# Side-chain changes in a nanobody against an Actinomycetota thioesterase

How can a binder cover the nonpolar face of a helix while accommodating the acidic groups around it? That was the problem posed by this site on a thioesterase domain-containing protein from Actinomycetota. Burying nonpolar surface is generally favorable, but a carboxylate taken out of water needs a polar partner.

The target sequence: MSDEISAETINLFVAGCFPELGSRCIDIGEEFAVAEYDLTDVARRPGGYISGPDQFRLADGALWFLALSATRQLQEMTVTSELSIRYLRPALGEKLFARAKLDSISRRSVVGSVSLWCDSEEKKVSVAQGTYSLPLA

The starting nanobody (VHH): ELQLVESGGGLVQAGGSLTVSCAASGRTSRISAMGWSRQAPGKERELVAVILKSGSTYYADTVKGRFTISRDNAKNTLYLQMNSLKPEDTAMYYCAAGLEDEPTKTYWGQGTQVTVSG

Predicted structure:
């Protein structure tokens, strides 16, 4: 498709409008986005585990990147109308990743499913699903 | 390896115009997108405008219709033409760029001050 929206353009956009997000886009396509969470200064639970709230934040960020990619529009204020997460395994690792996959898109919303992992994408630590509301053009 | 240097800032009266520039050097052939952000004293940095490799542009609502971003690829220079300036536009203006092969890294300049009086 177009080279207008890419992982690097999303990251430049996020750095300009939401530098506190803590998530970075590492890949996108028409129906997916992959994100990485910055764990540098994140407090860990006993045993070194990544907290549920941090996993939730990454899932939200990945869904946002998916919405930007799927709509091919850079928009500062999209609103999560629903996001639910299920924690499957304790999250232990030096990296945390998420893949958001497009389930449905309309003029008003993007629905996506998110898988999160530390070491291997096949060993998911959590899964999520959510809806991003799109502003009226 | 990519360096960005802003220039052209200064003092201007409300209603006036000013152009700021950003010269890029180093690995400029890999630049996928460039943009301007600004930060006023005591406030968070905010996005002003982005220009993609294709030439497509995006503007924050607060500057839409007044500011124009453009890029001269031959000179590796990014511009921001600011018209109808308001005191609220007073800020340090920063140039930013993303590289195709480093998608998670944003390069920043050191900024150029724009002050709008009146």
């Amino acid at each position: 498709m177009s080279d207008e929206i890419s992982a690097e353009t999303i990251n430049l956009f996020v750095a300009g409008c939401f530098p506190e997000l803590g998530s970075r886009c590492i890949d996108i396509g028409e129906e997916f986005a992959v994100a990485e969470y910055d764990l540098t200064d994140v407090a860990r639970r006993p045993g070194g585990y990544i907290s549920g709230p941090d996993q939730f934040r990454l899932a939200d960020g990945a869904l946002w990147f998916l919405a930007l990619s799927a709509t091919r529009q850079l928009q500062e204020m999209t609103v999560t109308s629903e996001l639910s997460i299920r924690y499957l395994r304790p999250a232990l690792g030096e990296k945390l990743f998420a893949r958001a996959k497009l389930d449905s898109i309309s003029r008003r919303s993007v629905v996506g499913s998110v898988s999160l992992w530390c070491d291997s994408e096949e060993k998911k630590v959590s899964v999520a699903q959510g809806t991003y509301s799109l502003p009226l053009a | 390896e990519l360096q960005l240097v802003e220039s052209g800032g200064g003092l201007v009266q409300a209603g006036g115009s000013l152009t700021v520039s950003c010269a890029a050097s180093g690995r400029t052939s890999r630049i996928s997108a460039m943009g301007w952000s600004r930060q006023a004293p005591g406030k968070e940095r905010e996005l002003v405008a982005v220009i993609l490799k294709s030439g497509s542009t995006y503007y924050a609502d607060t500057v839409k219709g007044r500011f124009t971003i453009s890029r001269d690829n031959a000179k590796n220079t990014l511009y921001l033409q600011m018209n109808s300036l308001k005191p609220e536009d007073t800020a340090m203006y920063y140039c930013a760029a993303g590289l195709e092969d480093e998608p998670t890294k944003t390069y920043w300049g050191q900024g150029t001050q724009v002050t709008v009086s009146g």

Residues are numbered sequentially along each chain, not by an antibody convention. At the start, the nanobody's three binding loops, CDR1 to CDR3, and part of its framework lay against the target helix spanning A7 to C17 and its surroundings. Each variant was built on the best design so far, called the baseline, and compared with it. All structures and outcomes came from a model's assessment of each predicted interface, and none was measured.

1. K53P, in CDR2, was predicted to be neutral. Neither the lysine nor the proline made a consistent contact with the target, although the binder's V50 picked up one with target L74. The loop apparently tolerated both losing a positive charge and having its backbone constrained. The starting design remained the baseline.

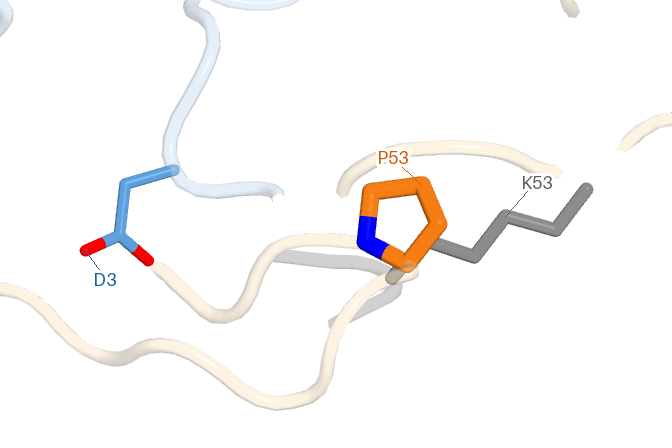
K53P near target D3, with the old side chain in gray, the new one in orange and the target in blue. Here and below, any dashes link polar atoms that lie close in one sampled model; the text goes by what most predictions agree on, which may be fewer bonds.

2. E100S, in CDR3, gave a better predicted binder. Glutamate and serine both only grazed target E8, so the contacts alone did not explain the gain. One possibility is that the long glutamate side chain brought its negative charge uncomfortably close to that of E8, which a short, neutral serine would avoid. This variant became the baseline.

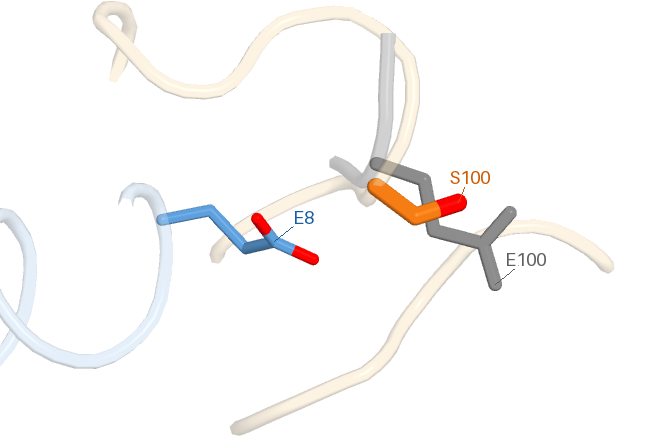
E100S beside target E8.

3. S32N, in CDR1, was predicted to bind about as well as the baseline. Serine already rested against target E8 and formed a hydrogen bond with it. Asparagine kept both interactions and added a hydrogen bond to target S6. That extra bond may have done little more than replace one to water, and S32 was retained.

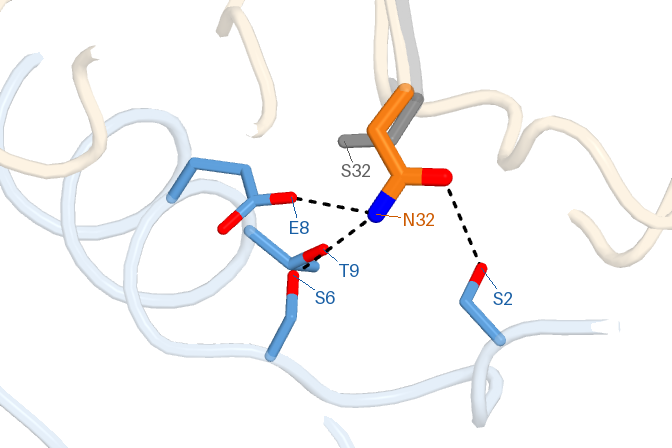
S32N with target S2, S6, E8 and T9.

4. Y58F, in CDR2, was predicted to bind worse. The tyrosine lay against target F13, L74 and E76 and was hydrogen-bonded to E76. Phenylalanine kept the same neighbors but lost the bond. Because the two side chains differ only by a hydroxyl, the comparison suggested that this group was a useful partner for the target's glutamate. The baseline kept its tyrosine.

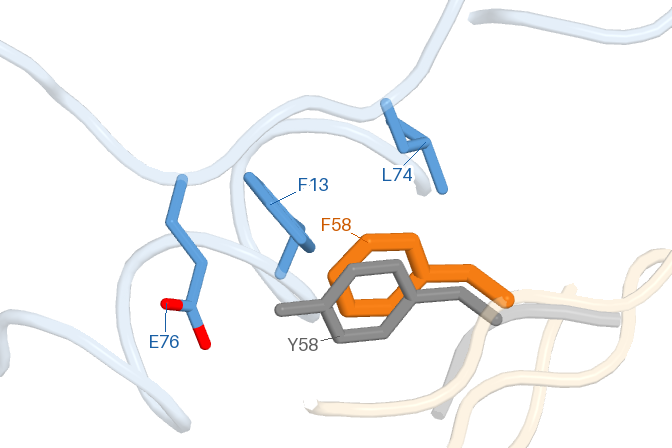
Y58F among target F13, L74 and E76.

5. T106Y, in CDR3, made the nanobody far less likely to bind, by the model. Threonine had sat against A15 on the target helix, whereas with tyrosine the model could not place the binder reliably. There were thus no new contacts to interpret, but a large ring probably needed more room than the helix left. The change was dropped.

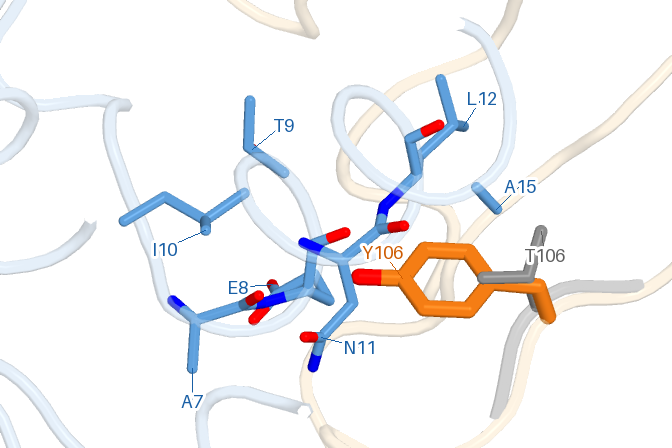
T106Y laid onto the earlier design's pose, with target residues including N11, L12 and A15.

6. T104D, also in CDR3, was predicted to be strongly deleterious. Threonine had contacted R24 and I26 on a target strand, and the aspartate variant yielded no dependable complex. An acid near an arginine might look attractive, but aspartate lacks threonine's methyl group and may have put a charge against the nonpolar isoleucine. T104 stayed.

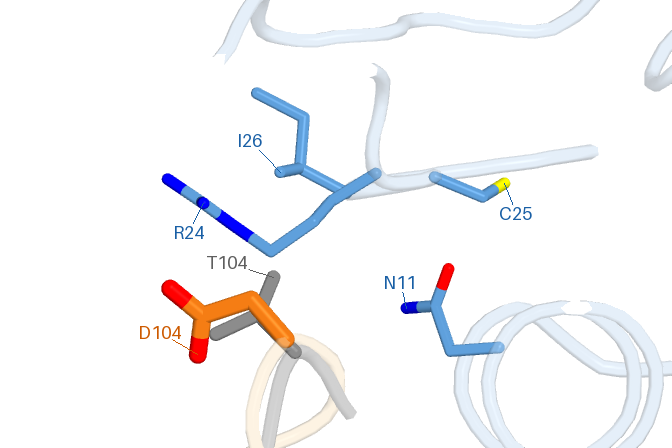
T104D with target N11, R24, C25 and I26.

7. T106W gave a much poorer predicted binder. Where threonine had met target A15, tryptophan left the arrangement of the two proteins uncertain, just as tyrosine had. Together, these results suggested that the space beside the helix was too tight for an aromatic side chain. The baseline still carried only E100S.

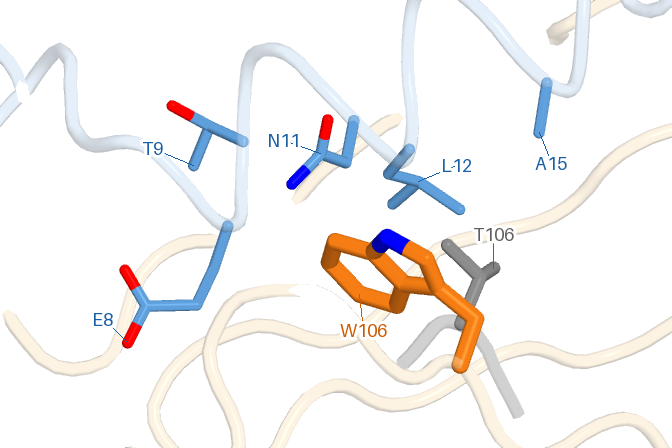
T106W with target E8, T9, N11, L12 and A15.

8. T106V was predicted to bind better. Valine preserved the contact with target A15 and added one with target N11, although a hydrogen bond from the binder's R45 to the backbone of A15 was lost. Valine has nearly the shape of threonine, with a methyl in place of the hydroxyl, so it probably offered more nonpolar surface without crowding the helix. The baseline became E100S/T106V.

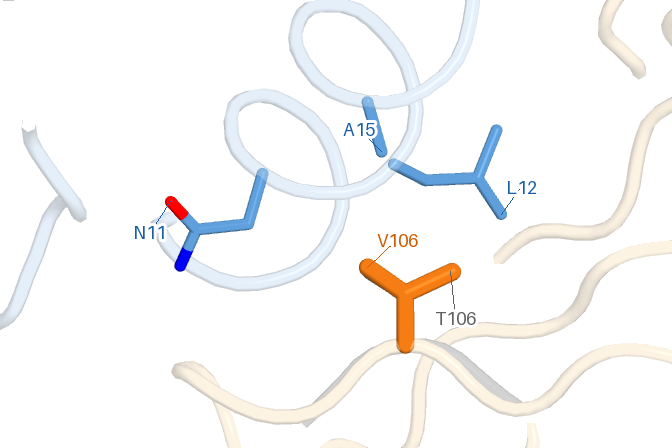
T106V beside target N11, L12 and A15.

9. P103Y, in CDR3, was predicted to bind far worse. Proline had nestled against target A7 and E8 while its backbone formed a hydrogen bond with target N11. With tyrosine, no trustworthy binding geometry emerged. Proline's compact ring may have both fitted the surface and held the loop in shape for that bond, and it was kept.

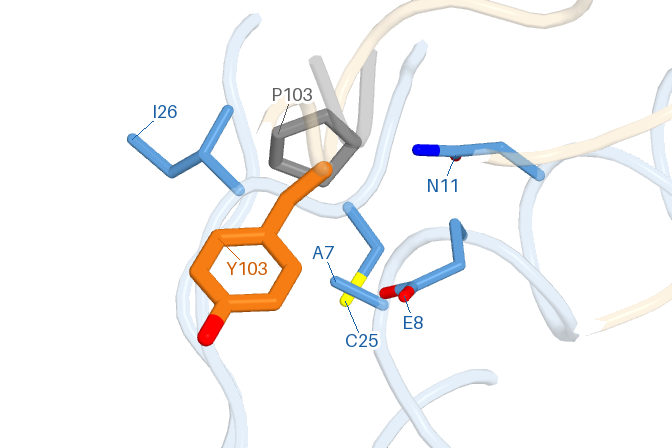
P103Y with target A7, E8, N11, C25 and I26.

10. L99I, in CDR3, left predicted binding essentially unchanged. Both isomers made only glancing contact with target E8, which may be why moving the side chain's branch mattered so little. Elsewhere, the binder's R45 regained its hydrogen bond to the backbone of target A15, and its S54 formed one with target D3, without any net benefit. The change was not adopted.

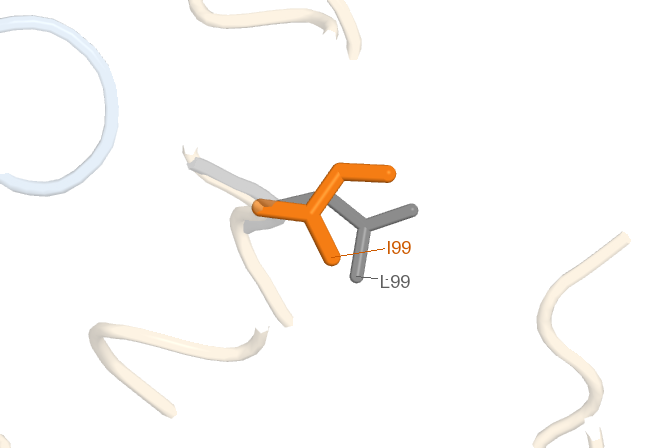
L99I, with no target residue close enough to be drawn.

11. S100D was predicted to be neutral. Serine had only brushed target E8, whereas aspartate contacted target M1, and the bond from binder R45 to the target A15 backbone again appeared. Since a negative charge returned with no clear penalty, charge alone seemed unlikely to explain the earlier gain from E100S. Glutamate's greater reach may have mattered too. Serine stayed in the baseline.

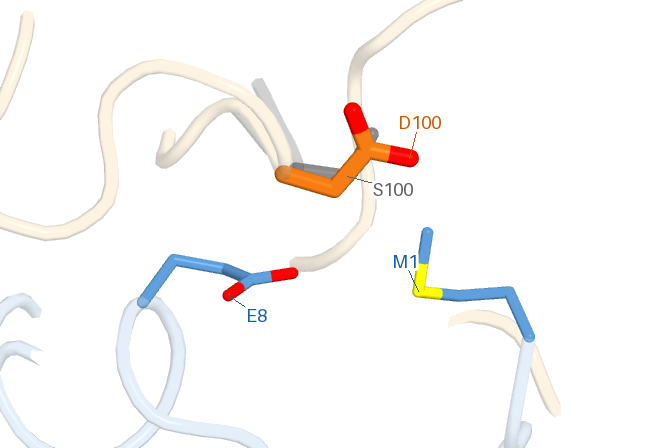
S100D with target M1 and E8.

12. G98Y, in CDR3, was much less likely to bind, according to the model. Glycine had been just within reach of target E8 and L12, and the tyrosine variant could not be positioned with any certainty. A bulky ring may have collided with the helix, or the loop may have needed a backbone shape that glycine adopts most easily. G98 was retained.

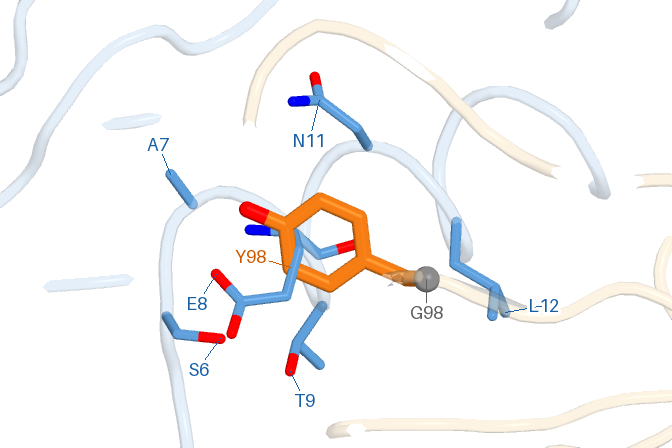
G98Y laid onto the earlier design's pose, with target residues including E8, N11 and L12.

13. L52F, in CDR2, was a far poorer predicted binder. Phenylalanine kept leucine's contacts with target E4 and T9 and also reached target L74. The binder's R45 and S56 gained contacts with target P19 and E4, respectively, but its A33 lost touch with T9. The ring may have shifted the binder, adding peripheral contacts at the expense of a close fit on the helix. Leucine stayed.

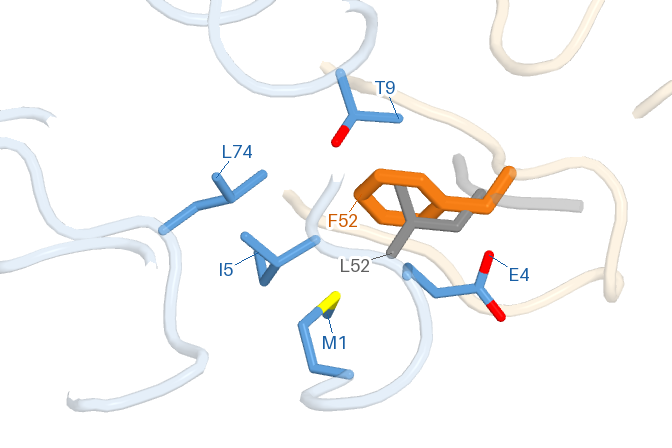
L52F among target M1, E4, I5, T9 and L74.

14. M34I, in CDR1, was predicted to be deleterious. Both residues had only marginal contact with target L12. Meanwhile, binder V106 reached L12 and binder R45 bonded to the backbone of target A15, so the contacts did not account for the loss. This position usually points into a nanobody's core, where a branched side chain might have disturbed the loop's support. The change was discarded.

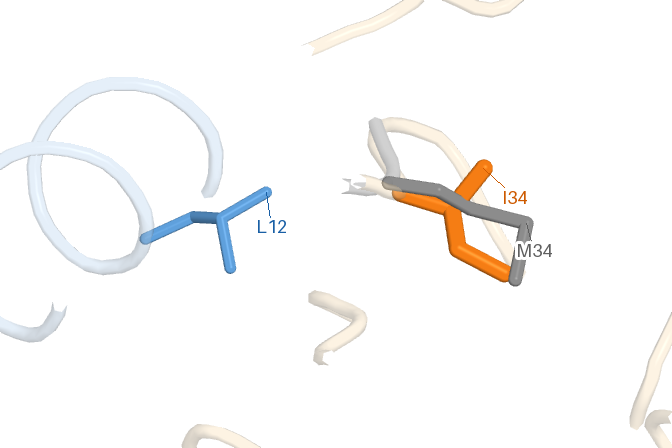
M34I near target L12.

15. Y58V was predicted to bind much worse. Valine still touched target L74, but it lost tyrosine's contacts with target F13 and E76, including the hydrogen bond. Set beside the milder loss from Y58F, this suggested that the ring and the hydroxyl each contributed, one spanning the nonpolar patch and the other engaging the acid at its edge. Y58 remained in place.

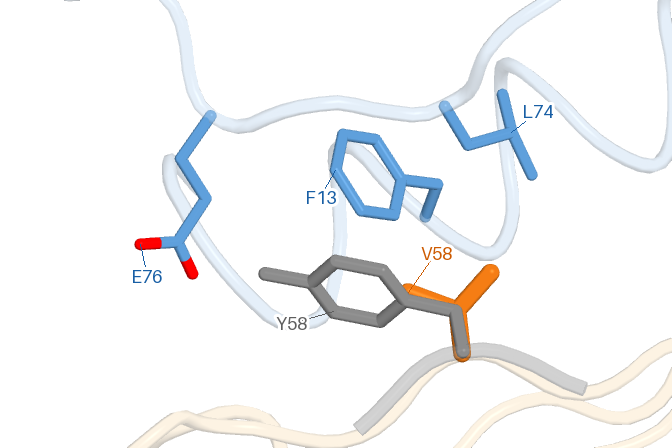
Y58V with target F13, L74 and E76.

16. G98I was predicted to be highly deleterious. Isoleucine turned glycine's faint contacts with target E8 and L12 into full ones, and binder V106 also reached L12. However, binder S32 lost its hydrogen bond to E8, binder V50 parted from L12, and binder T104 parted from target I26. The added side chain seemed to act as a wedge, loosening contacts in all three loops. The baseline kept glycine.

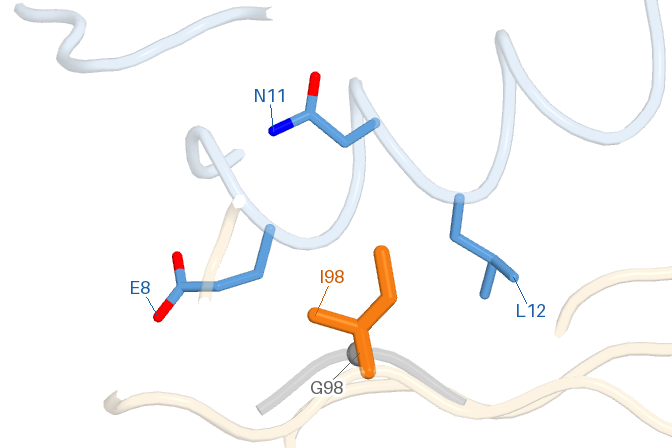
G98I beside target E8, N11 and L12.

17. P103F gave a much poorer predicted binder. In place of proline's contacts with target A7 and E8 and its backbone bond to target N11, there was no reliable complex to inspect. Phenylalanine fared like tyrosine, so the hydroxyl was probably not the issue. Aromatic bulk, the loss of proline's rigidity, or both were likelier causes, and P103 stayed.

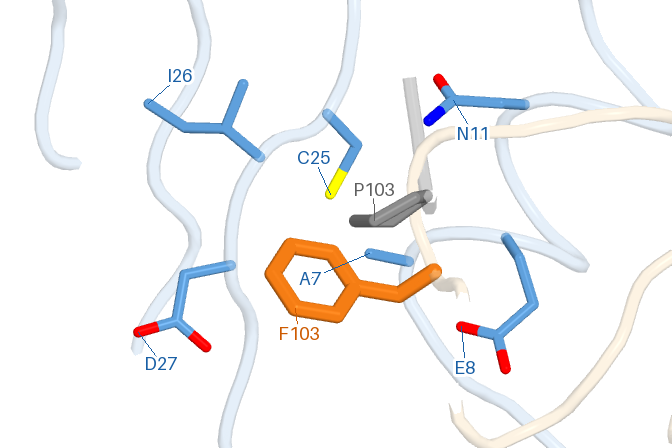
P103F with target residues including A7, E8, N11 and I26.

18. A33V, in CDR1, was predicted to be beneficial. Alanine had contacted only target T9, while valine kept that contact and extended to target E8 and L12. This modest enlargement probably filled spare room against the helix, covering the leucine and the nonpolar stem of the glutamate. The change was carried into the baseline.

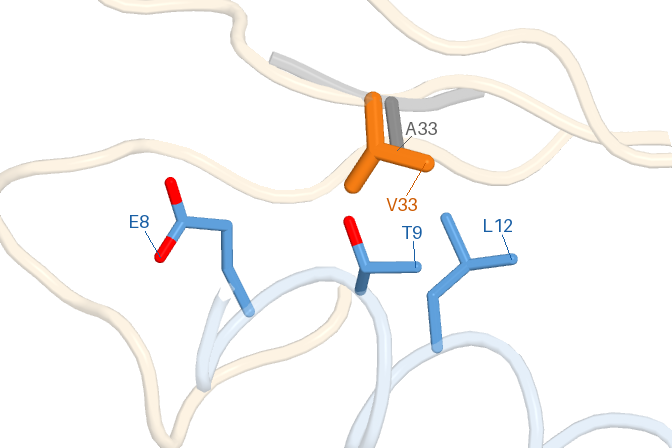
A33V against target E8, T9 and L12.

The best design overall was A33V/E100S/T106V. It was a far better predicted binder than the starting nanobody, and its interface was modelled with confidence.

Its sequence: ELQLVESGGGLVQAGGSLTVSCAASGRTSRISVMGWSRQAPGKERELVAVILKSGSTYYADTVKGRFTISRDNAKNTLYLQMNSLKPEDTAMYYCAAGLSDEPTKVYWGQGTQVTVSG

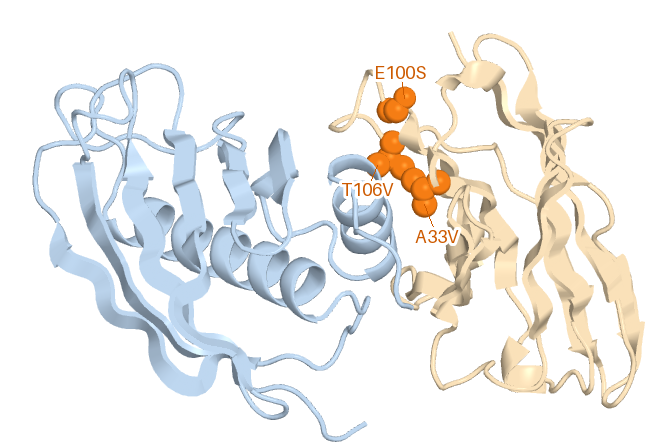
The whole final complex, with the target in pale blue, the binder in pale orange and the side chains that differ from the start as orange spheres.

What, then, did this target want from a binder? The predictions favored compact nonpolar side chains along its helix, with binder V33 against target E8, T9 and L12, and binder V106 against target N11 and A15. They also favored keeping the binder's proline at 103, leucine at 52, threonine at 104 by the target strand, and tyrosine at 58, whose ring and hydroxyl met target F13, L74 and E76. The binder's L47, V50, A96 and W108 completed the nonpolar surface, though they were never varied.

Near the target's acidic residues, small polar side chains sufficed in the model. Binder S32 bonded to target E8, binder S54 and S56 bonded to target D3, and binder position 100 did better with serine than glutamate while tolerating aspartate. The predictions argued against aromatic rings at binder positions 52, 103 and 106, bulk in place of G98, aspartate at 104, isoleucine at 34 and any trimming of Y58. Extra contacts were no guarantee of better predicted binding, and those that accompanied a gain came from small adjustments to the fit along the helix.